Student: The target is the type VI secretion system lipoprotein TssJ from Shinella oryzae.

Target sequence: MNTASPFNDRLLDRRNLLRLTGLGTVGLVLSACSTTSSKPEEEKGPGMVRVRVSAAGNVNPNEAGRASPIAVSVFVLSGIGAFQQADYFQLAENATTALGANLVGSDRVFLRPGETKEVTLSTAADQSYVGVIAGFQNIDQASWRATTQVGHDDTVNVSVARSSISARKA

Starting minibinder: KKKDKEKLNFTSSEVLREIVIRYIDTNGLDFGDKKIEKIVEKLENFAGRFIEFIDDDDEDEIEFIYNQLKQYIRRILDKK

The two are predicted to dock like this:
Amino acid sequence: MNTASPFNDRLLDRRNLLRLTGLGTVGLVLSACSTTSSKPEEEKGPGMVRVRVSAAGNVNPNEAGRASPIAVSVFVLSGIGAFQQADYFQLAENATTALGANLVGSDRVFLRPGETKEVTLSTAADQSYVGVIAGFQNIDQASWRATTQVGHDDTVNVSVARSSISARKA
Amino acid sequence: KKKDKEKLNFTSSEVLREIVIRYIDTNGLDFGDKKIEKIVEKLENFAGRFIEFIDDDDEDEIEFIYNQLKQYIRRILDKK
């Protein structure tokens, strides 16, 4: 009766999985690639983005007015709507829940005043966004979020100033 | 507190409860045990996201987490 079920056809669709309904589901590659296999140009698979995060010498002053260390979370995003609507604590607590399908990858670095660190993140498509948030001592009085659009293999410079964070493609 | 070299475990309900109680006392608030435990539950979720990335031997990282937890408590209490 039922050995080659229709569902088995879809699972057996390794080719379907390879035309990347699965990968397409993760990123927007599917819509760009259209599984009709009419891709005259090379499909660009996962790329990399390099993110350099630099903290100013006067970053994140504490109650005594001294510069203090700060955590910076870095997200690769397929869209920025959810990122722009979430508050700091939602993103810091559970980025997967807050960002849903827009979240491609994330990393976090801890920076002392004057320190620079670098992370490398995968992308799912040729065009993506980098979103960053910084855990300032007073979130309500800080510009704690920034975004920039990135392409395949771009580098992003992230600057954390006294009470603000910015991101710019290199 | 006794020896400050003892590592703080921000996933410990006991540590988080002490933080909530101290915040409440410092701000002149008075909550019943049930409300305190609800705040502690929310803090457990939040704190867990930092601990996987931060070395709890580092006093600067500990102070960072502590500040973040206090701001989270204020956010919960300012909920309108």
């Amino acid at each position: 009766m039922n050995t080659a079920s229709p569902f088995n056809d879809r699972l057996l669709d390794r080719r379907n999985l390879l035309r990347l309904t699965g990968l397409g589901t993760v990123g927007l590659v599917l819509s760009a690639c259209s599984t009709t296999s009419s891709k005259p140009e090379e499909e660009k698979g996962p790329g990399m983005v390099r993110v350099r995060v630099s903290a100013a010498g006067n970053v994140n002053p504490n109650e005594a007015g001294r510069a203090s260390p700060i955590a910076v979370s870095v997200f690769v995003l397929s869209g920025i709507g959810a990122f722009q609507q979430a508050d700091y604590f939602q993103l810091a607590e559970n980025a997967t829940t807050a960002l849903g399908a827009n979240l491609v990858g994330s990393d976090r670095v801890f920076l002392r005043p004057g320190e620079t660190k670098e992370v490398t993140l995968s992308t799912a498509a040729d065009q993506s966004y980098v979103g960053v948030i910084a855990g300032f001592q007073n979130i309500d009085q800080a510009s704690w979020r920034a975004t920039t659009q990135v392409g395949h293999d771009d580098t992003v410079n992230v600057s954390v100033a006294r009470s603000s964070i910015s991101a710019r493609k290199a | 507190k006794k020896k400050d070299k003892e590592k703080l475990n921000f996933t410990s309900s006991e540590v988080l409860r002490e933080i909530v109680i101290r915040y409440i006392d410092t701000n002149g608030l008075d909550f019943g045990d049930k409300k305190i435990e609800k705040i502690v539950e929310k803090l457990e979720n939040f704190a867990g996201r930092f601990i996987e990335f931060i070395d709890d031997d580092d006093e600067d990282e500990i102070e960072f987490i502590y500040n973040q937890l206090k701001q989270y408590i204020r956010r919960i209490l300012d909920k309108k």

Tutor: Every structure and binding effect here is a computed prediction, not a measurement.

Student: The first candidate changes binder arginine 49 to alanine and aspartate 58 to arginine. Arg49 contacts the target's Glu93 and Arg108, and Asp58 forms a salt bridge with its Arg112. Is the pair predicted to be tolerated?

Tutor: Yes, with affinity about unchanged. Ala49 keeps the backbone hydrogen bond to Arg108, while Arg58 puts a like charge beside Arg112. The binder shifts and its Asn45 reaches Glu93, which may compensate. The starting design remains the parent sequence.

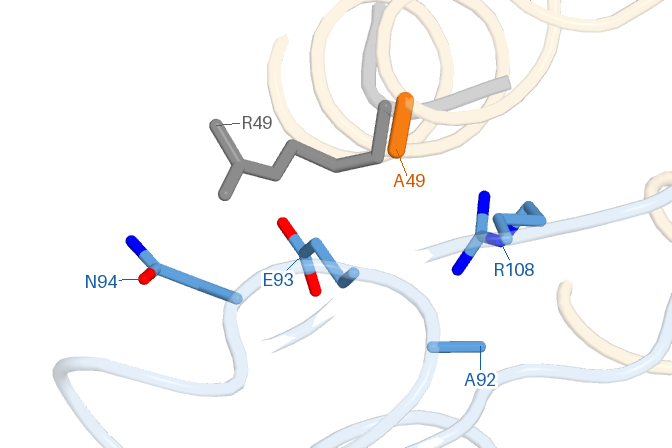
Arginine 49 to alanine near target Glu93 and Arg108, with the old side chain gray, the new one orange and target residues blue. Dashes in these pictures mark polar contacts in a single prediction; the text counts only contacts that most of the models share.

Student: Next come aspartate 58 to glutamine and phenylalanine 64 to leucine. Asp58 pairs with target Arg112, and Phe64 rests on target Ile70, Ala71, Phe110 and Gly135. True or false: this candidate and the parent sequence should bind about equally.

Tutor: False; predicted binding is far worse, with no reliable placement on the target. Since position 58 accepts even arginine, leucine is the likelier cause, perhaps covering that hydrophobic patch less well than a ring.

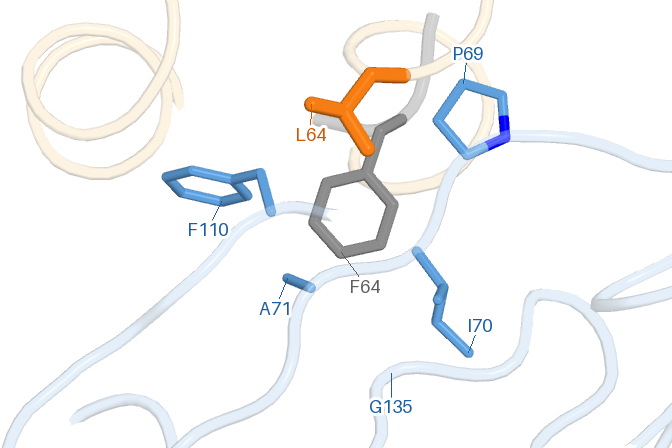
Phenylalanine 64 to leucine, with target Ile70, Ala71, Phe110 and Gly135.

Student: Binder Phe50 grazes the target's Tyr88, Ala92 and Arg108, while Asp60 meets its Pro69 and Arg112. What is the predicted impact of phenylalanine 50 to lysine with aspartate 60 to proline?

Tutor: Binding strength falls sharply, and the complex becomes uncertain. Lysine may disturb hydrophobic packing, while proline removes a salt-bridging charge and could distort the binder's fourth helix. Either could be responsible.

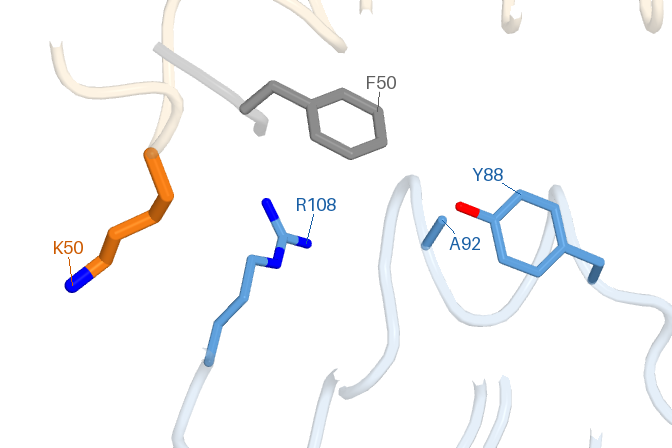
Phenylalanine 50 to lysine, overlaid on the parent pose, with target Tyr88, Ala92 and Arg108.

Student: Take phenylalanine 64 to tyrosine, on the patch around target Phe110, with glutamine 71 to lysine. Gln71 touches target Phe89 and hydrogen-bonds to the backbone of Phe136, Gln137 and Ile139. Are they tolerated?

Tutor: No, predicted affinity drops. Tyr64 adds hydrogen bonds to the backbone of target Ala71 and Gly135, but Lys71 holds only Gln137. Losing the amide, which both donates and accepts hydrogen bonds, probably outweighs that gain.

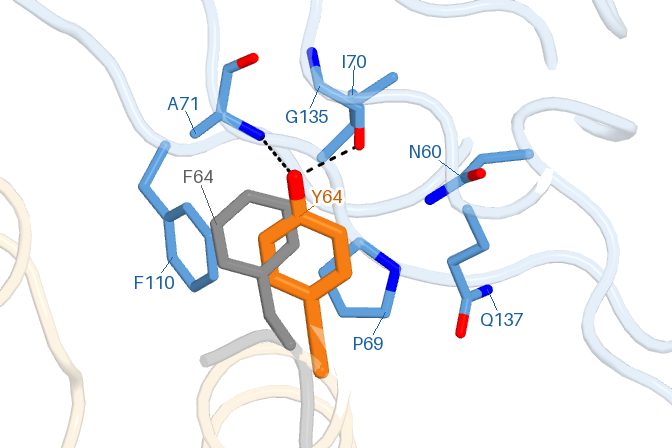
Phenylalanine 64 to tyrosine, with target Pro69, Ala71, Phe110, Gly135 and Gln137.

Student: Now phenylalanine 64 to tyrosine comes with glutamate 61 to aspartate. Both old residues touch target Phe110. I claim predicted binding matches the parent sequence. True or false?

Tutor: False; the candidate is predicted to bind better and becomes the parent sequence. In a shifted pose, Asp61 keeps Phe110 and gains a salt bridge to target Arg112. Tyr64 again bonds to the backbone of Ala71 and Gly135, its hydroxyl presumably adding polar anchoring to the ring's packing. Either substitution or both may help, and Lys71 now looks more suspect in the previous candidate.

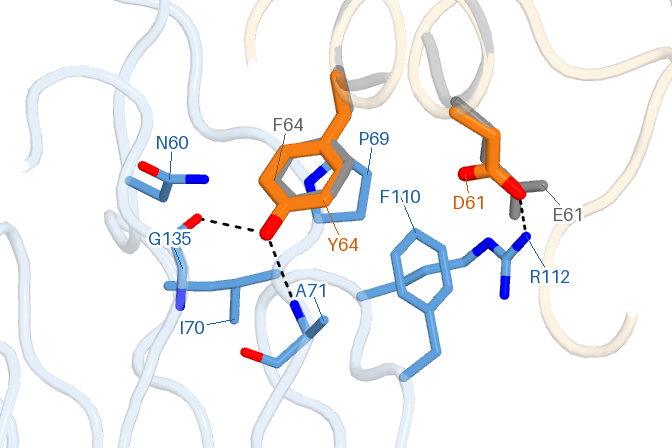
Phenylalanine 64 to tyrosine and glutamate 61 to aspartate, overlaid on the new pose, with target Ala71, Phe110, Arg112 and Gly135.

Student: What is the impact of lysine 5 to methionine and leucine 8 to alanine? They sit in the binder's first helix and a loop, without lasting target contacts.

Tutor: Predicted binding strength is essentially unaffected. Neither replacement engages the target, which probably explains it. The parent sequence stays.

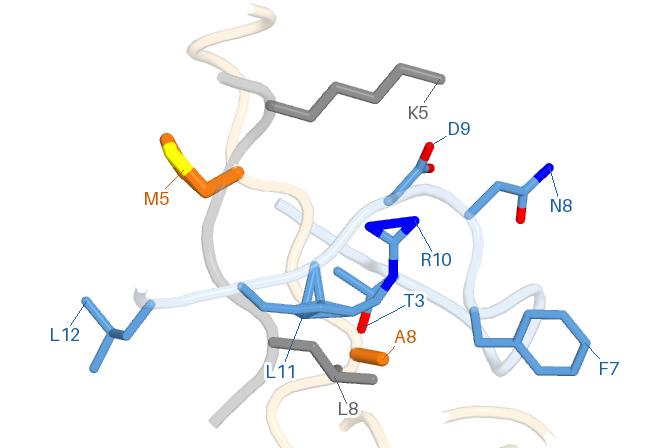
Leucine 8 to alanine and lysine 5 to methionine, with target Phe7, Asn8, Asp9 and Arg10.

Student: Binder Asp57 lies in a loop with no stable target contact, while Gln71 grips target Phe89 and the loop around Gln137. Are aspartate 57 to glutamine and glutamine 71 to histidine tolerated?

Tutor: No, predicted affinity falls greatly. Gln57 stays unengaged. His71 keeps Phe89 and Gln137 but loses the backbone bonds to Phe136 and Ile139. Its rigid ring may fit poorly, though the pairing leaves the blame uncertain.

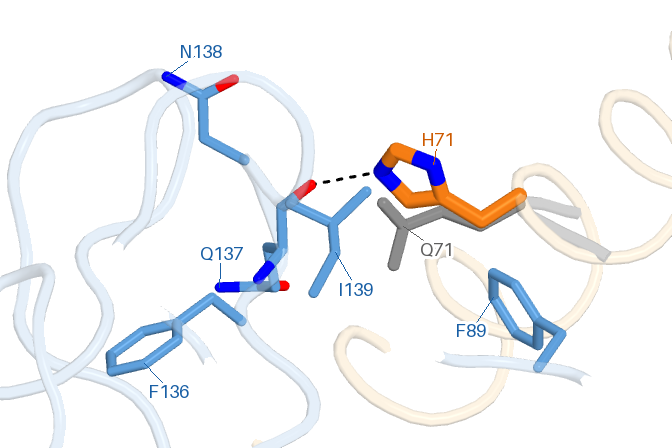
Glutamine 71 to histidine, with target Phe89, Phe136, Gln137 and Ile139.

Student: Consider aspartate 57 to serine and glutamate 59 to aspartate, where neither old residue holds the target. The candidate should bind like the parent sequence: true or false?

Tutor: True, about equally in the prediction, so the parent sequence stays. Neither new residue engages the target. Asp57 appears dispensable, which points further toward His71 in the previous loss.

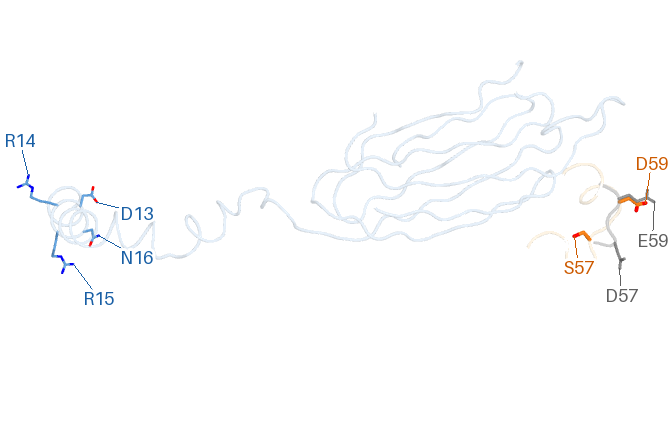
Aspartate 57 to serine and glutamate 59 to aspartate, with target Asp13, Arg14, Arg15 and Asn16.

Student: Binder Arg22 in the second helix and Tyr66 in the fourth also lack steady contacts. What do arginine 22 to lysine and tyrosine 66 to proline do?

Tutor: Predicted binding strength decreases sharply, and no dependable arrangement emerges. Lysine is a conservative replacement, but proline cannot donate a backbone hydrogen bond. It probably disrupts the helix carrying binder Tyr64 and Gln71.

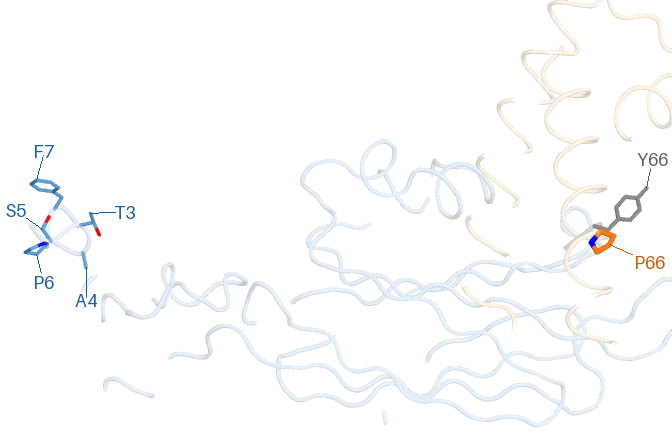
Tyrosine 66 to proline, with target Thr3, Ala4, Ser5, Pro6 and Phe7.

Student: Asp58 pairs with target Arg112, while binder Arg75 bridges to target Asp87 and Asp140 and leans on Phe89. Are aspartate 58 to threonine and arginine 75 to tyrosine tolerated?

Tutor: Yes, and predicted affinity even improves, making this the parent sequence. Thr58 only brushes Arg112. Tyr75 lies against Asp87 and Phe89, and binder Lys79 picks up a salt bridge to Asp87. Aromatic packing with a replacement charge pair may explain the gain, though neither substitution is isolated.

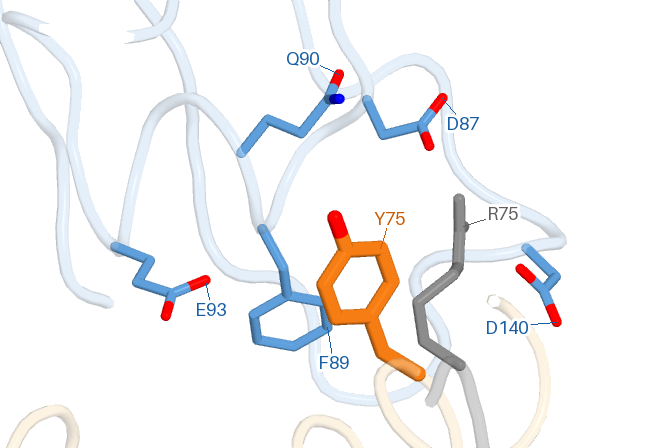
Arginine 75 to tyrosine, with target Asp87, Phe89 and Asp140.

Student: Next are valine 15 to asparagine, at a position without steady contact, and glutamine 71 to asparagine, at the residue holding target Phe89 and the Gln137 loop. True or false: binding should stay about equal.

Tutor: True, as predicted, and the parent sequence stays. Asn15 remains unengaged. Asn71 keeps Phe89 and the Gln137 backbone bond but loses Phe136 and Ile139. Histidine loses those too, so contacts alone don't explain the difference; a compact, neutral amide may simply fit better.

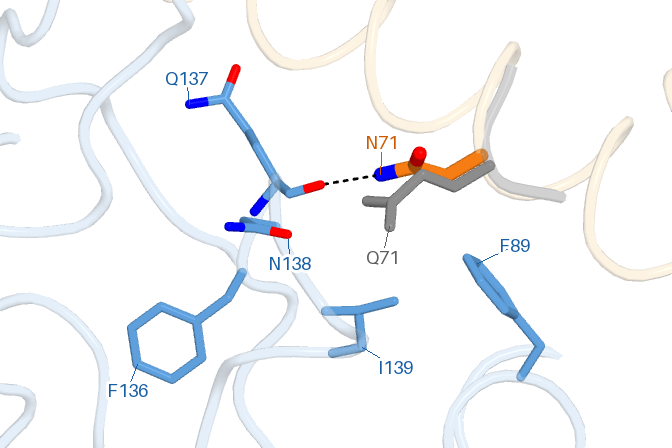
Glutamine 71 to asparagine, with target Phe89, Phe136, Gln137 and Ile139.

Student: Binder Asn67 hydrogen-bonds to the backbone of target Gln137, and Tyr72 rests on target Phe89 and bonds to Glu93. What is the impact of asparagine 67 to threonine with tyrosine 72 to aspartate?

Tutor: Predicted binding weakens greatly, leaving the binder without a trustworthy position. Aspartate removes a ring and would place negative charge near Glu93, while threonine may not reach Gln137. Both could contribute.

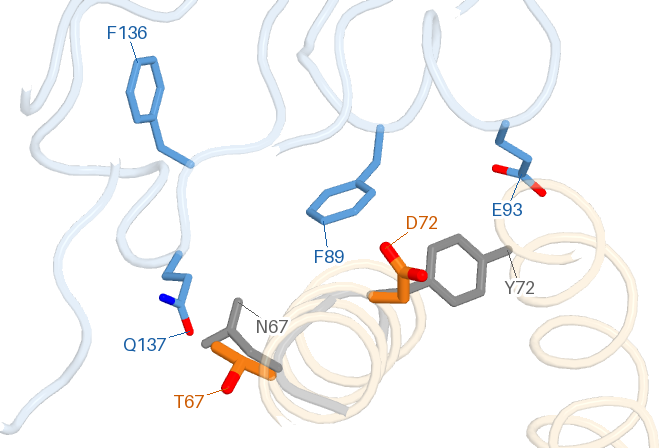
Tyrosine 72 to aspartate and asparagine 67 to threonine, overlaid on the parent pose, with target Phe89, Glu93 and Gln137.

Student: Binder Asp60 now meets target Arg66 and Pro69, and Asp61 meets target Phe110 and Arg112. Are aspartate 60 to tyrosine and aspartate 61 to serine tolerated?

Tutor: No, much of the predicted affinity is lost. Tyr60 keeps only Pro69, Ser61 loses hold of the target, and the binder shifts. The salt bridges vanish, suggesting that these target arginines need acidic partners nearby.

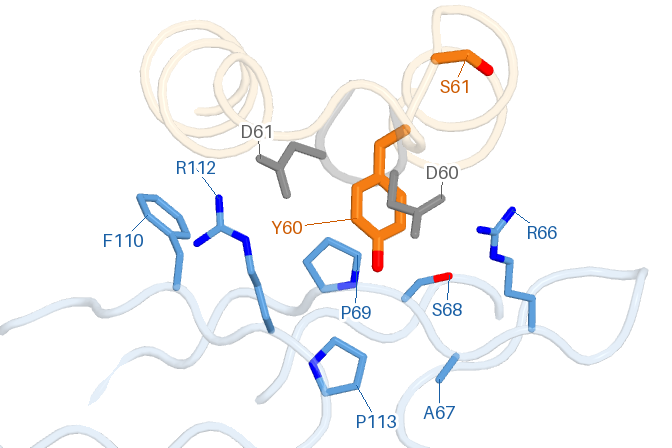
Aspartate 60 to tyrosine and aspartate 61 to serine, with target Arg66, Pro69, Phe110 and Arg112.

Student: Take glutamine 71 to glutamate and tyrosine 72 to arginine. Both old residues touch target Phe89, with Gln71 bonding to the Gln137 loop and Tyr72 to Glu93. Is it true that binding should stay about equal?

Tutor: False; the candidate is predicted to bind worse. Both keep Phe89, and Arg72 forms a salt bridge with Glu93, but Glu71 loses its backbone bonds. A carboxylate cannot donate to backbone carbonyls, a plausible cause, although the missing ring may also matter.

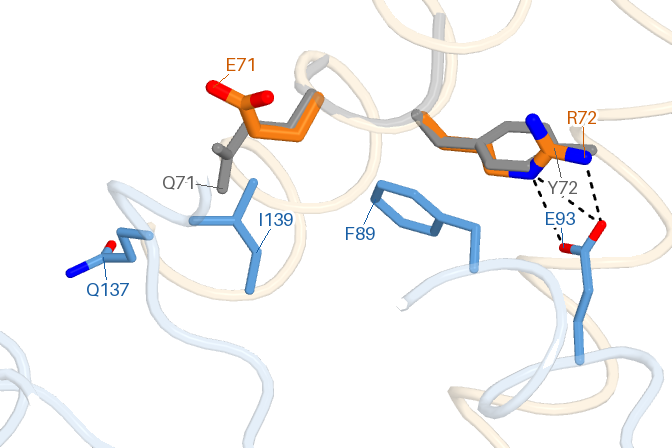
Glutamine 71 to glutamate and tyrosine 72 to arginine, overlaid on the new pose, with target Phe89, Glu93, Gln137 and Ile139.

Student: Binder Tyr64 fills the patch by target Phe110, and Tyr75 covers target Asp87 and Phe89. What is the impact of tyrosine 64 to histidine with tyrosine 75 to asparagine?

Tutor: Predicted binding strength drops steeply, with no convincing complex. Both replacements are smaller and more polar, and probably cover these surfaces poorly. The loss echoes leucine at 64, but Asn75 may share the blame.

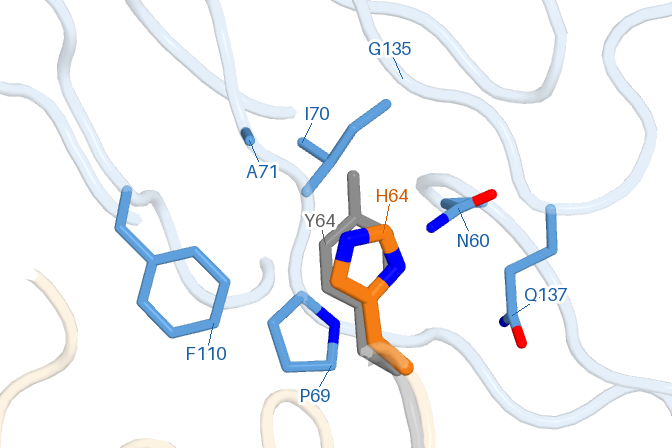
Tyrosine 64 to histidine, overlaid on the parent pose, with target Ile70, Ala71, Phe110 and Gly135.

Student: Binder Glu52 only skims target Arg108, as Thr58 does Arg112. Are glutamate 52 to arginine and threonine 58 to alanine tolerated?

Tutor: Yes, with predicted affinity about unchanged, so the parent sequence stays. Arg52 still skims Arg108, and Ala58 makes no lasting contact. Both positions seem peripheral.

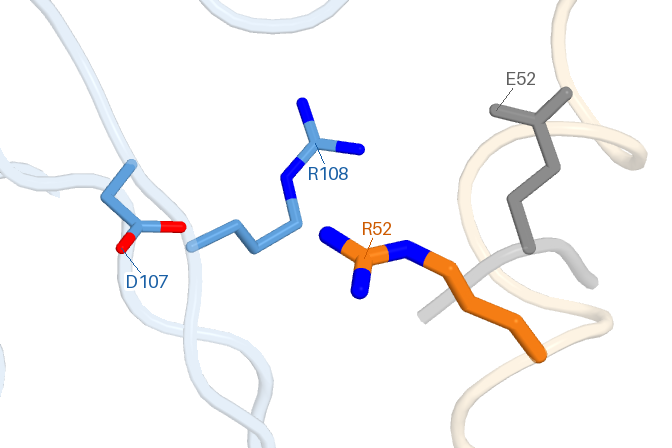
Glutamate 52 to arginine, with target Asp107 and Arg108.

Student: Which design is best overall?

Tutor: The parent sequence carrying aspartate 58 to threonine, glutamate 61 to aspartate, phenylalanine 64 to tyrosine and arginine 75 to tyrosine. It is predicted to bind better than the start, with a confidently modelled interface.

Final sequence: KKKDKEKLNFTSSEVLREIVIRYIDTNGLDFGDKKIEKIVEKLENFAGRFIEFIDDDTEDDIEYIYNQLKQYIRYILDKK

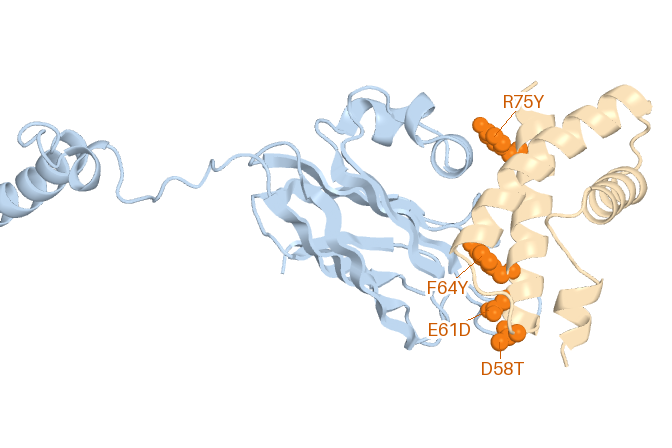
The final complex, with the target pale blue, the binder pale orange and the substituted side chains as orange spheres.

Student: What does this target want from a binder?

Tutor: The predictions favor an intact fourth helix carrying most of the interface, supported by binder Phe46, Phe50 and Phe53 from the third. Position 64 suits a large aromatic ring, with tyrosine covering the target's Phe110 patch and bonding to the backbone of Ala71 and Gly135. Position 71 suits a neutral amide, glutamine or asparagine, facing the target's Gln137 loop alongside binder Asn67. Tyrosines at 72 and 75 cover target Phe89, and aspartates at 60 and 61 pair with target Arg66 and Arg112. Binder positions 52 and 58 look permissive.

Since the substitutions come in pairs, individual effects remain inferences. Still, the predictions argue against proline in the fourth helix, smaller side chains at 64, charge or histidine at 71, aspartate at 72, and removing the acids at 60 and 61 together.